The target is the uncharacterized protein AF_1993 from Archaeoglobus fulgidus.

Target sequence: NYYYEANYDKELVAYDEGVFNDRVHFTSELLGPGTYRIIAGGTGIVEDIEIIDRSGNVVAKHEDTTNLLYGSSNSFVVRVNYAPPNPGEEYEATIEIYRYVEK

Starting minibinder sequence: SKVRITIKIEADSPEEAKKLLEEILKFALELARKLGYTVRYRIKIEDGTIEIEIFVEAEDPEVAREFAKKIEQLAREIADQMGVKVEITIEVE

In silico complex, binder last:
Amino acid sequence: NYYYEANYDKELVAYDEGVFNDRVHFTSELLGPGTYRIIAGGTGIVEDIEIIDRSGNVVAKHEDTTNLLYGSSNSFVVRVNYAPPNPGEEYEATIEIYRYVEK
Amino acid sequence: SKVRITIKIEADSPEEAKKLLEEILKFALELARKLGYTVRYRIKIEDGTIEIEIFVEAEDPEVAREFAKKIEQLAREIADQMGVKVEITIEVE
Repeated sequence: NYYYEANYDKELVAYDEGVFNDRVHFTSELLGPGTYRIIAGGTGIVEDIEIIDRSGNVVAKHEDTTNLLYGSSNSFVVRVNYAPPNPGEEYEATIEIYRYVEK
Repeated sequence: SKVRITIKIEADSPEEAKKLLEEILKFALELARKLGYTVRYRIKIEDGTIEIEIFVEAEDPEVAREFAKKIEQLAREIADQMGVKVEITIEVE
């Protein structure tokens, strides 16, 4: 969002892209406490964005957005699940994760 | 035990909404730090509104509920002082 970004700097902490024809997921490194923007894109279906705690438990699942603004007071892992738009169809998947820092 | 606090902020300006959001989040994070709890949050920004969902997990459900009530009380107090409308929902899981 424009106003939020105008008051904070962002640091890219994860990026990946690829071409697939089956279900795949992206799993981030362990991210430290803070506020993050998670942007999942491409030509396939983004089924959900999951938040995983340090113990490996899924603590949140977001099915309603591909541009998630999320934060935690503890460390966590992001997992994004992708699917082809039609069975076996080739698709592109992308992921960008930014951490917000105060200016 | 998990508690979700949803605060929808309707302010005359984006700056007022952002200020209230920052005060609420600062308080929630500090309170969680003092009590040793993890706080997670999701922020949704639309024209004229900011919504924050705050998630708290505590071993004792009574403690989680008290945490949520303290956040609600603070949010309503600051919103009243600023003349900003808020809608607050607390859900226990």

All structures and effects described here are computed predictions, and none has been checked by experiment.

The first variant changes the binder by Tyr37→Ile + Ile45→Tyr, and predicted binding is essentially unchanged. Position 37 lies in a loop and only grazes target Ser73 with either side chain. Ile45, on the binder's second strand, rests against target Asn1 and Tyr4. Tyrosine also reaches target Tyr3 and Leu69 and hydrogen-bonds to the backbone of Tyr4. The extra contacts bring no evident benefit, so the starting design remains the template, the design on which further changes are made.

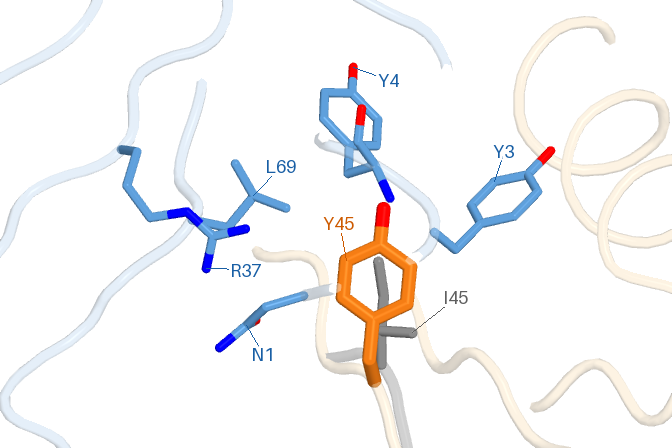
Ile45→Tyr, with the old side chain in gray, the new one in orange, and target residues including Asn1, Tyr3, Tyr4 and Leu69 in blue. The close-ups each come from a single predicted structure, whose polar contacts are dashed; the discussion ignores those that don't recur across predictions.

Tyr37→Ile + Thr38→Arg is predicted to impair binding. Thr38, on the second strand, hydrogen-bonds to target Asn74, whereas arginine keeps the contact but loses the bond. Since Ile37 was tolerated in the previous variant, the likelier cause is the loss of a short polar side chain well placed for the asparagine amide.

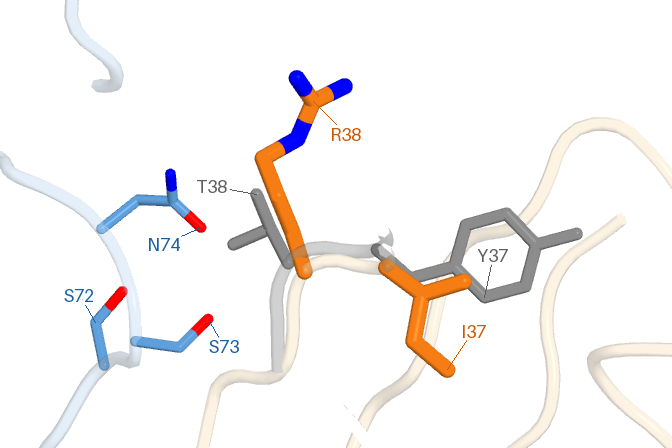
Tyr37→Ile + Thr38→Arg beside target Ser72, Ser73 and Asn74.

With Tyr37→Ile + Glu53→Trp, predicted binding stays about the same. Position 53, on the third strand, has no lasting contact with the target as either glutamate or tryptophan. Contacts shift elsewhere, to no net effect: binder Lys18 gains a salt bridge to target Glu5, for example, while binder Ile45 lets go of target Asn1.

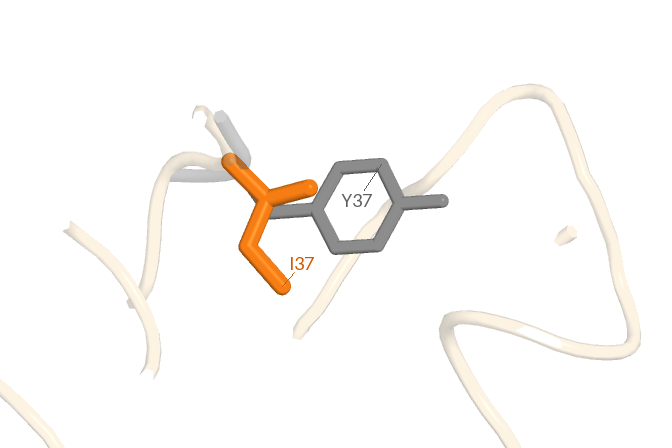
Tyr37→Ile, with no target residue near enough to be drawn.

Tyr37→Ile + Ile45→Phe leaves predicted binding where it was. Like tyrosine, phenylalanine at 45 adds contacts with target Tyr3 and Leu69, and binder Ala17 and Leu21 now meet target Tyr3 and Tyr4, respectively. Two aromatic rings have covered more surface without a gain, which suggests that isoleucine already does what this site needs.

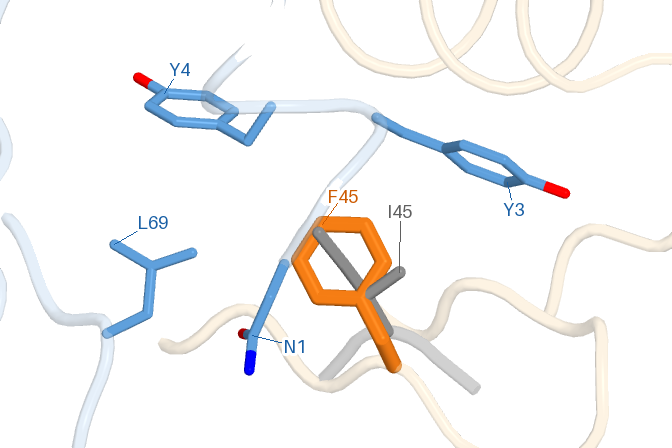
Ile45→Phe among target Asn1, Tyr3, Tyr4 and Leu69.

The variant Tyr37→Ile + Lys44→Thr is predicted to improve binding and becomes the template. Lys44, on the second strand, only brushes target Asp64, and threonine makes no persistent contact, so the interface does not explain the gain. A β-branched residue may favor the strand conformation, but that is an inference, and neither change is tried alone.

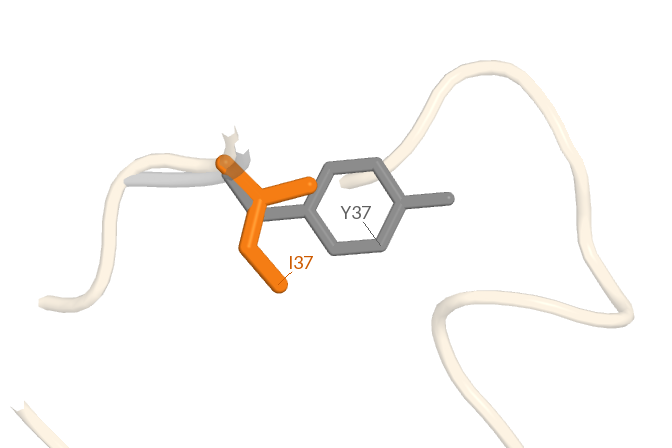
The Tyr37→Ile site, with no target residue within drawing range.

For Glu22→Arg + Thr44→Lys, predicted binding is reduced. In the template, Glu22 on the first helix lies at the edge of contact with target Tyr8. Arginine makes only glancing approaches to target Asn7, Tyr8 and Glu102, with no salt bridge to the last. The cost could come from the charge reversal, the return of Lys44, or both.

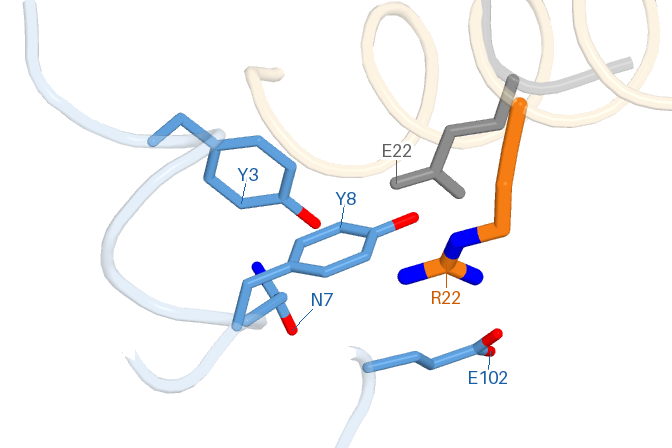
Glu22→Arg near target Tyr3, Asn7, Tyr8 and Glu102.

Thr44→Lys + Glu57→Ile probably reduces predicted binding. Neither side chain at 57, on the third strand, engages the target, and Lys44 again just skims target Asp64. The binder's Glu15 and Lys18 gain hydrogen bonds to target Tyr2 and Asn7, respectively, so the contacts offer no clear reason for a decline. Giving up Thr44 may contribute.

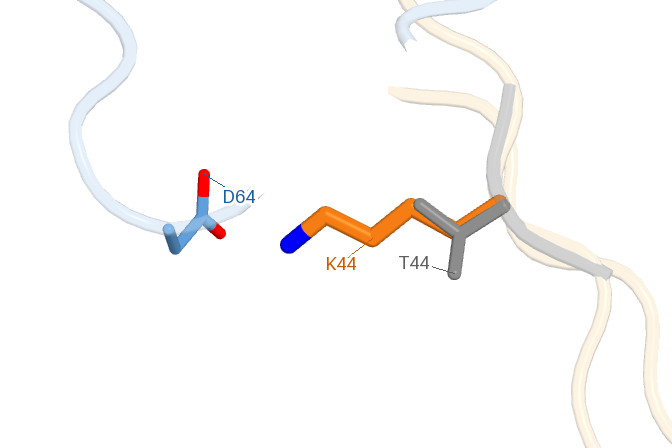
Thr44→Lys next to target Asp64.

Glu22→Ile + Arg40→Ser is predicted to impair binding. Arg40, on the second strand, lies across target Val59 and Tyr70. The much shorter serine touches target Tyr70 and Ser72 but no longer reaches Val59, and Ile22 loses the light contact with target Tyr8. The binder also shifts on the target, and its Thr38 loses the hydrogen bond to target Asn74. Either change could be responsible for this rearrangement.

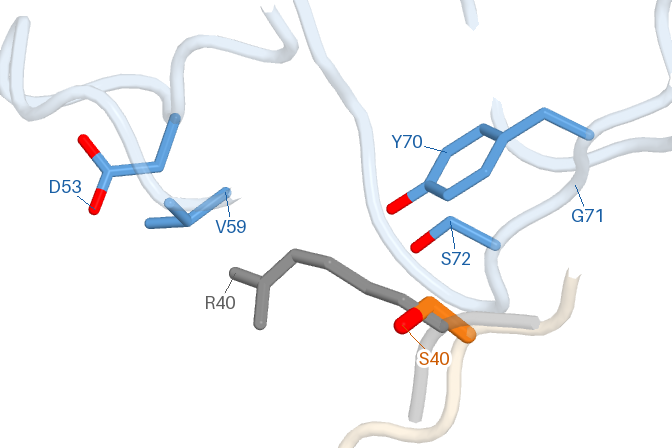
Arg40→Ser with target residues including Val59, Tyr70 and Ser72.

Predicted binding is about the same after Leu29→Tyr + Thr44→Lys. Leu29, on the first helix, sits against target Ser73. Tyrosine preserves that contact and adds hydrogen bonds to the backbone of target Gly34 and Ser72. These bonds may be worth little in competition with water, or their benefit may be offset by losing Thr44.

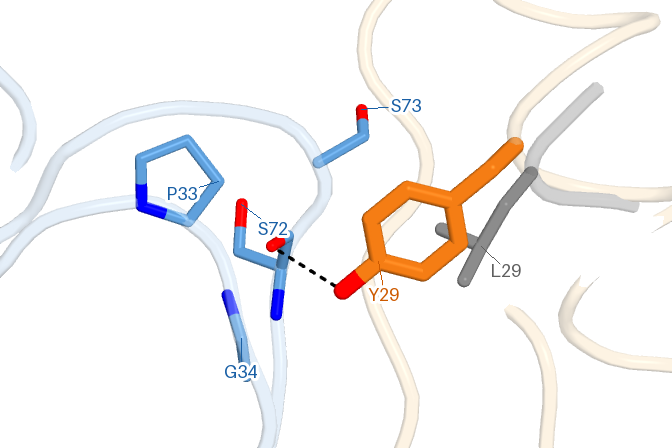
Leu29→Tyr beside target Pro33, Gly34, Ser72 and Ser73.

With Arg40→Leu + Thr44→Lys, predicted binding is probably reduced. Leucine keeps the contacts with target Val59 and Tyr70 and adds Ser72, so lost packing is not an obvious explanation. Arginine's combination of a long aliphatic stem and a polar tip may suit this surface better than either serine or leucine, although both replacements come with a second change.

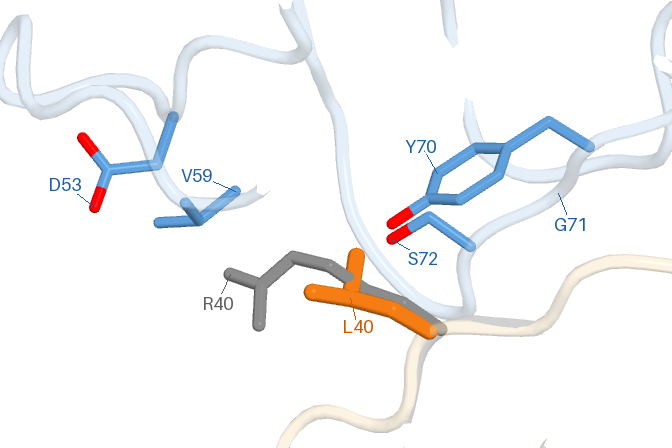
Arg40→Leu with target residues including Val59, Tyr70 and Ser72.

Lys18→Arg + Thr44→Lys is predicted to improve binding slightly, and both changes pass into the template. On the first helix, Lys18 leans on target Tyr3 and Tyr4, while arginine lies against Tyr4 and Asn7. Its flat guanidinium group plausibly fits well beside an aromatic ring and an amide. No other variant restoring Lys44 has brought a gain, which points to position 18 as the source.

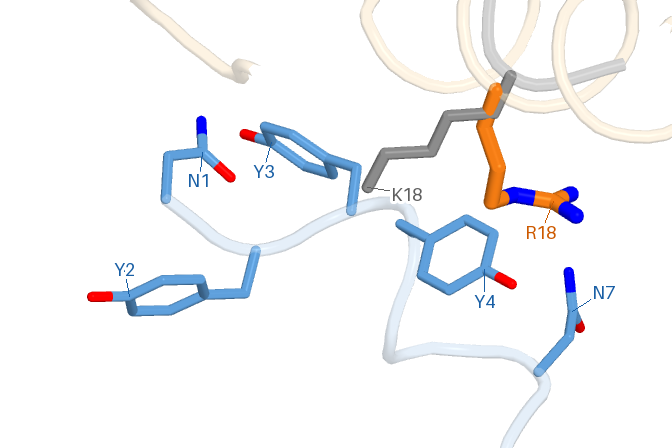
Lys18→Arg near the target's N-terminal residues, including Tyr3, Tyr4 and Asn7.

Arg18→Lys + Leu25→Met reduces predicted binding. Lysine contacts target Tyr2 and Tyr3 in place of Tyr4 and Asn7, while position 25, in the same helix, makes no stable target contact before or after. Along that helix, binder Leu21 trades target Tyr4 for Tyr3, and binder Leu29 loses target Ser73. This fits a preference for arginine over lysine at 18, though methionine might also disturb the helix's seating.

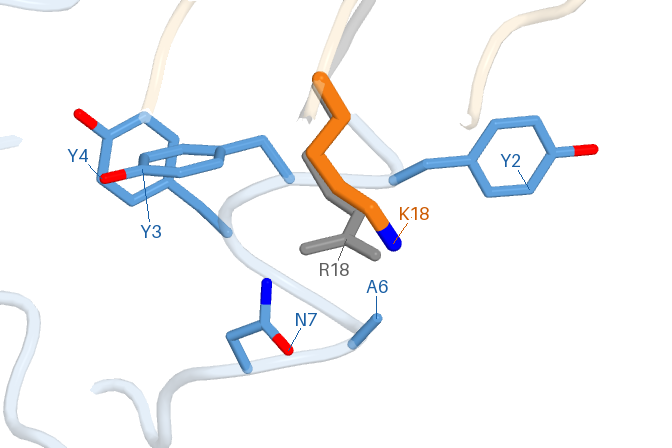
Arg18→Lys with target Tyr2, Tyr3, Tyr4, Ala6 and Asn7.

The single change Arg18→Met is predicted to improve binding and gives the new template. Methionine lies against both Tyr3 and Tyr4 of the target, giving up Asn7, and the gain comes even though binder Leu21 loses its contact with target Tyr4. Here the effect belongs to position 18 alone. Lysine has reached the same two rings, so the advantage probably lies in covering them with an uncharged, hydrophobic side chain that is cheaper to remove from water.

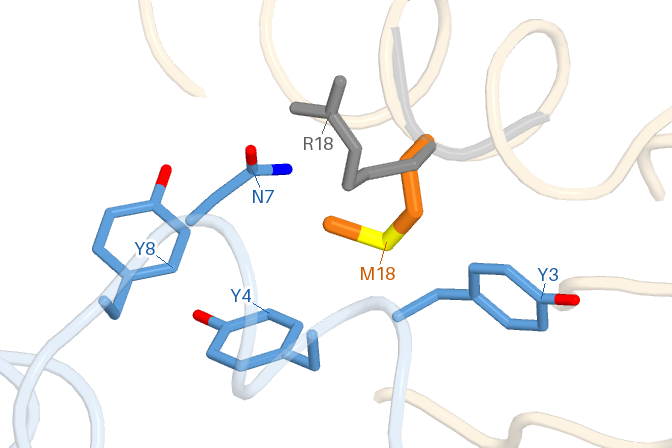
Arg18→Met beside target Tyr3, Tyr4, Asn7 and Tyr8.

With Met18→Phe + Val39→Ile + Ile50→Phe, predicted binding is slightly improved, and all three changes are carried forward. Phe18 contacts target Tyr3, Tyr4 and Asn7. On the third strand, Phe50 reaches target Tyr3, where isoleucine had no steady partner. Ile39 keeps the second strand's backbone pairing with target Ser73 and adds a main-chain hydrogen bond to Ser72. Nearby, binder Arg40 gains a hydrogen bond to target Tyr70, and binder Tyr41 gains one to the backbone of target Gly34. Clustering aromatic rings around the target's tyrosines is a plausible benefit, but the three contributions cannot be separated.

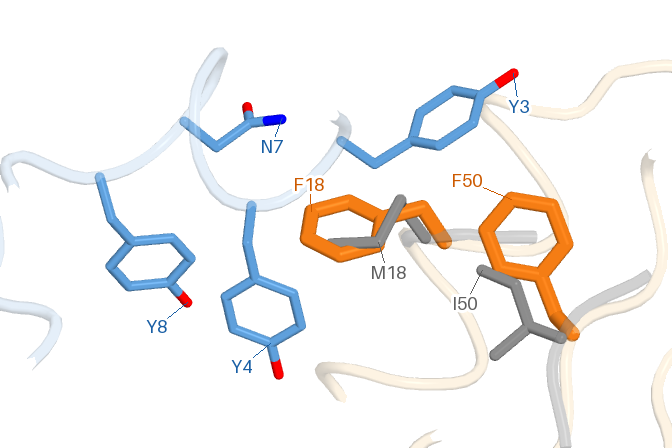
Met18→Phe + Ile50→Phe with target Tyr3, Tyr4, Asn7 and Tyr8.

Tyr41→Thr + Arg42→His is predicted to impair binding severely. In the template, Tyr41 sits in the middle of the second strand, pairs its backbone with target Gly71, contacts target Thr35 and Ser72, and hydrogen-bonds to Gly34 and Thr35. Its neighbor Arg42 lies against target His62 and Leu68 and forms a salt bridge with Asp64. The variant cannot be placed reliably on the target, so its contacts are unknown. Presumably threonine is too short to replace the phenol ring, and histidine, shorter and mostly neutral, is a poor partner for the aspartate. Either loss could dominate.

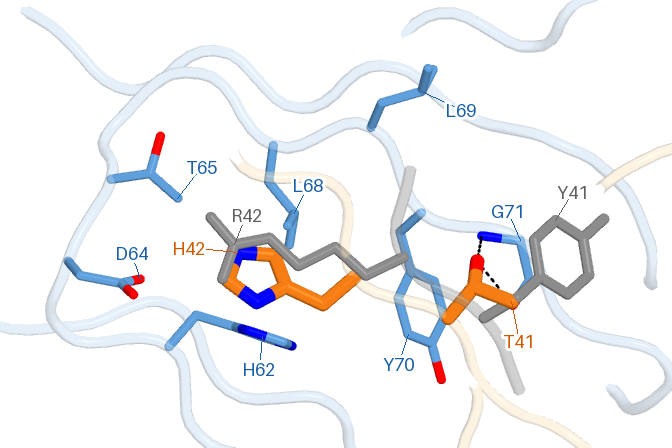
Tyr41→Thr + Arg42→His with target residues including His62, Asp64, Leu68 and Gly71.

The best design is therefore the template that differs from the start by Lys18→Phe + Tyr37→Ile + Val39→Ile + Ile50→Phe. Its predicted binding is greatly improved over the starting design, and its interface is modelled with confidence.

Final minibinder sequence: SKVRITIKIEADSPEEAFKLLEEILKFALELARKLGITIRYRIKIEDGTFEIEIFVEAEDPEVAREFAKKIEQLAREIADQMGVKVEITIEVE

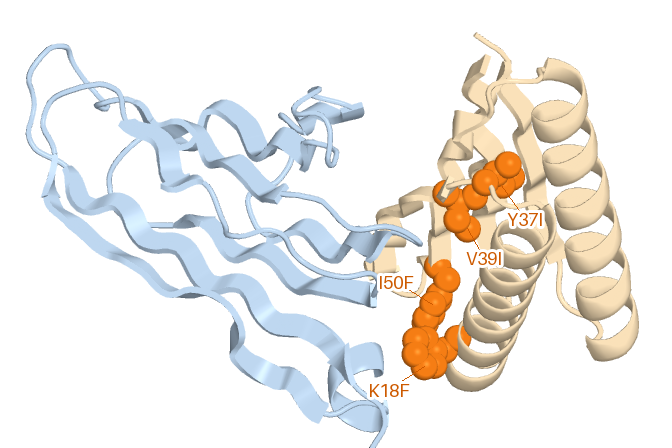
The final complex, with the target in pale blue, the binder in pale orange, and side chains that differ from the start as orange spheres.

The predictions favor a binder that lays a strand along target residues 69 to 73, pairing through the backbone of binder positions 39, 41 and 43. On that strand, they favor a short hydrogen-bonding residue, Thr38, for target Asn74; a long Arg40 across target Val59 and Tyr70; Tyr41 toward target Gly34 and Thr35; and a positive Arg42 for target Asp64. The other main surface is the target's N-terminal Tyr3 and Tyr4, which appear to prefer hydrophobic cover. The clearest evidence is at binder position 18, where methionine outperforms arginine. The best design surrounds these rings with Pro14, Phe18, Ile43, Ile45 and Phe50, and keeps its Glu22 for a hydrogen bond to target Tyr8 and its Leu29 against target Ser73.

Above all, the predictions argue against replacing binder Tyr41 and Arg42 together with smaller residues. Less firmly, since the changes come in pairs, they discourage arginine at 38, serine or leucine at 40, and arginine or isoleucine at 22. Variants with aromatic rings at 29 or 45 add contacts without a predicted gain, and those with hydrophobic residues at 53 or 57, outside the interface, show no advantage either.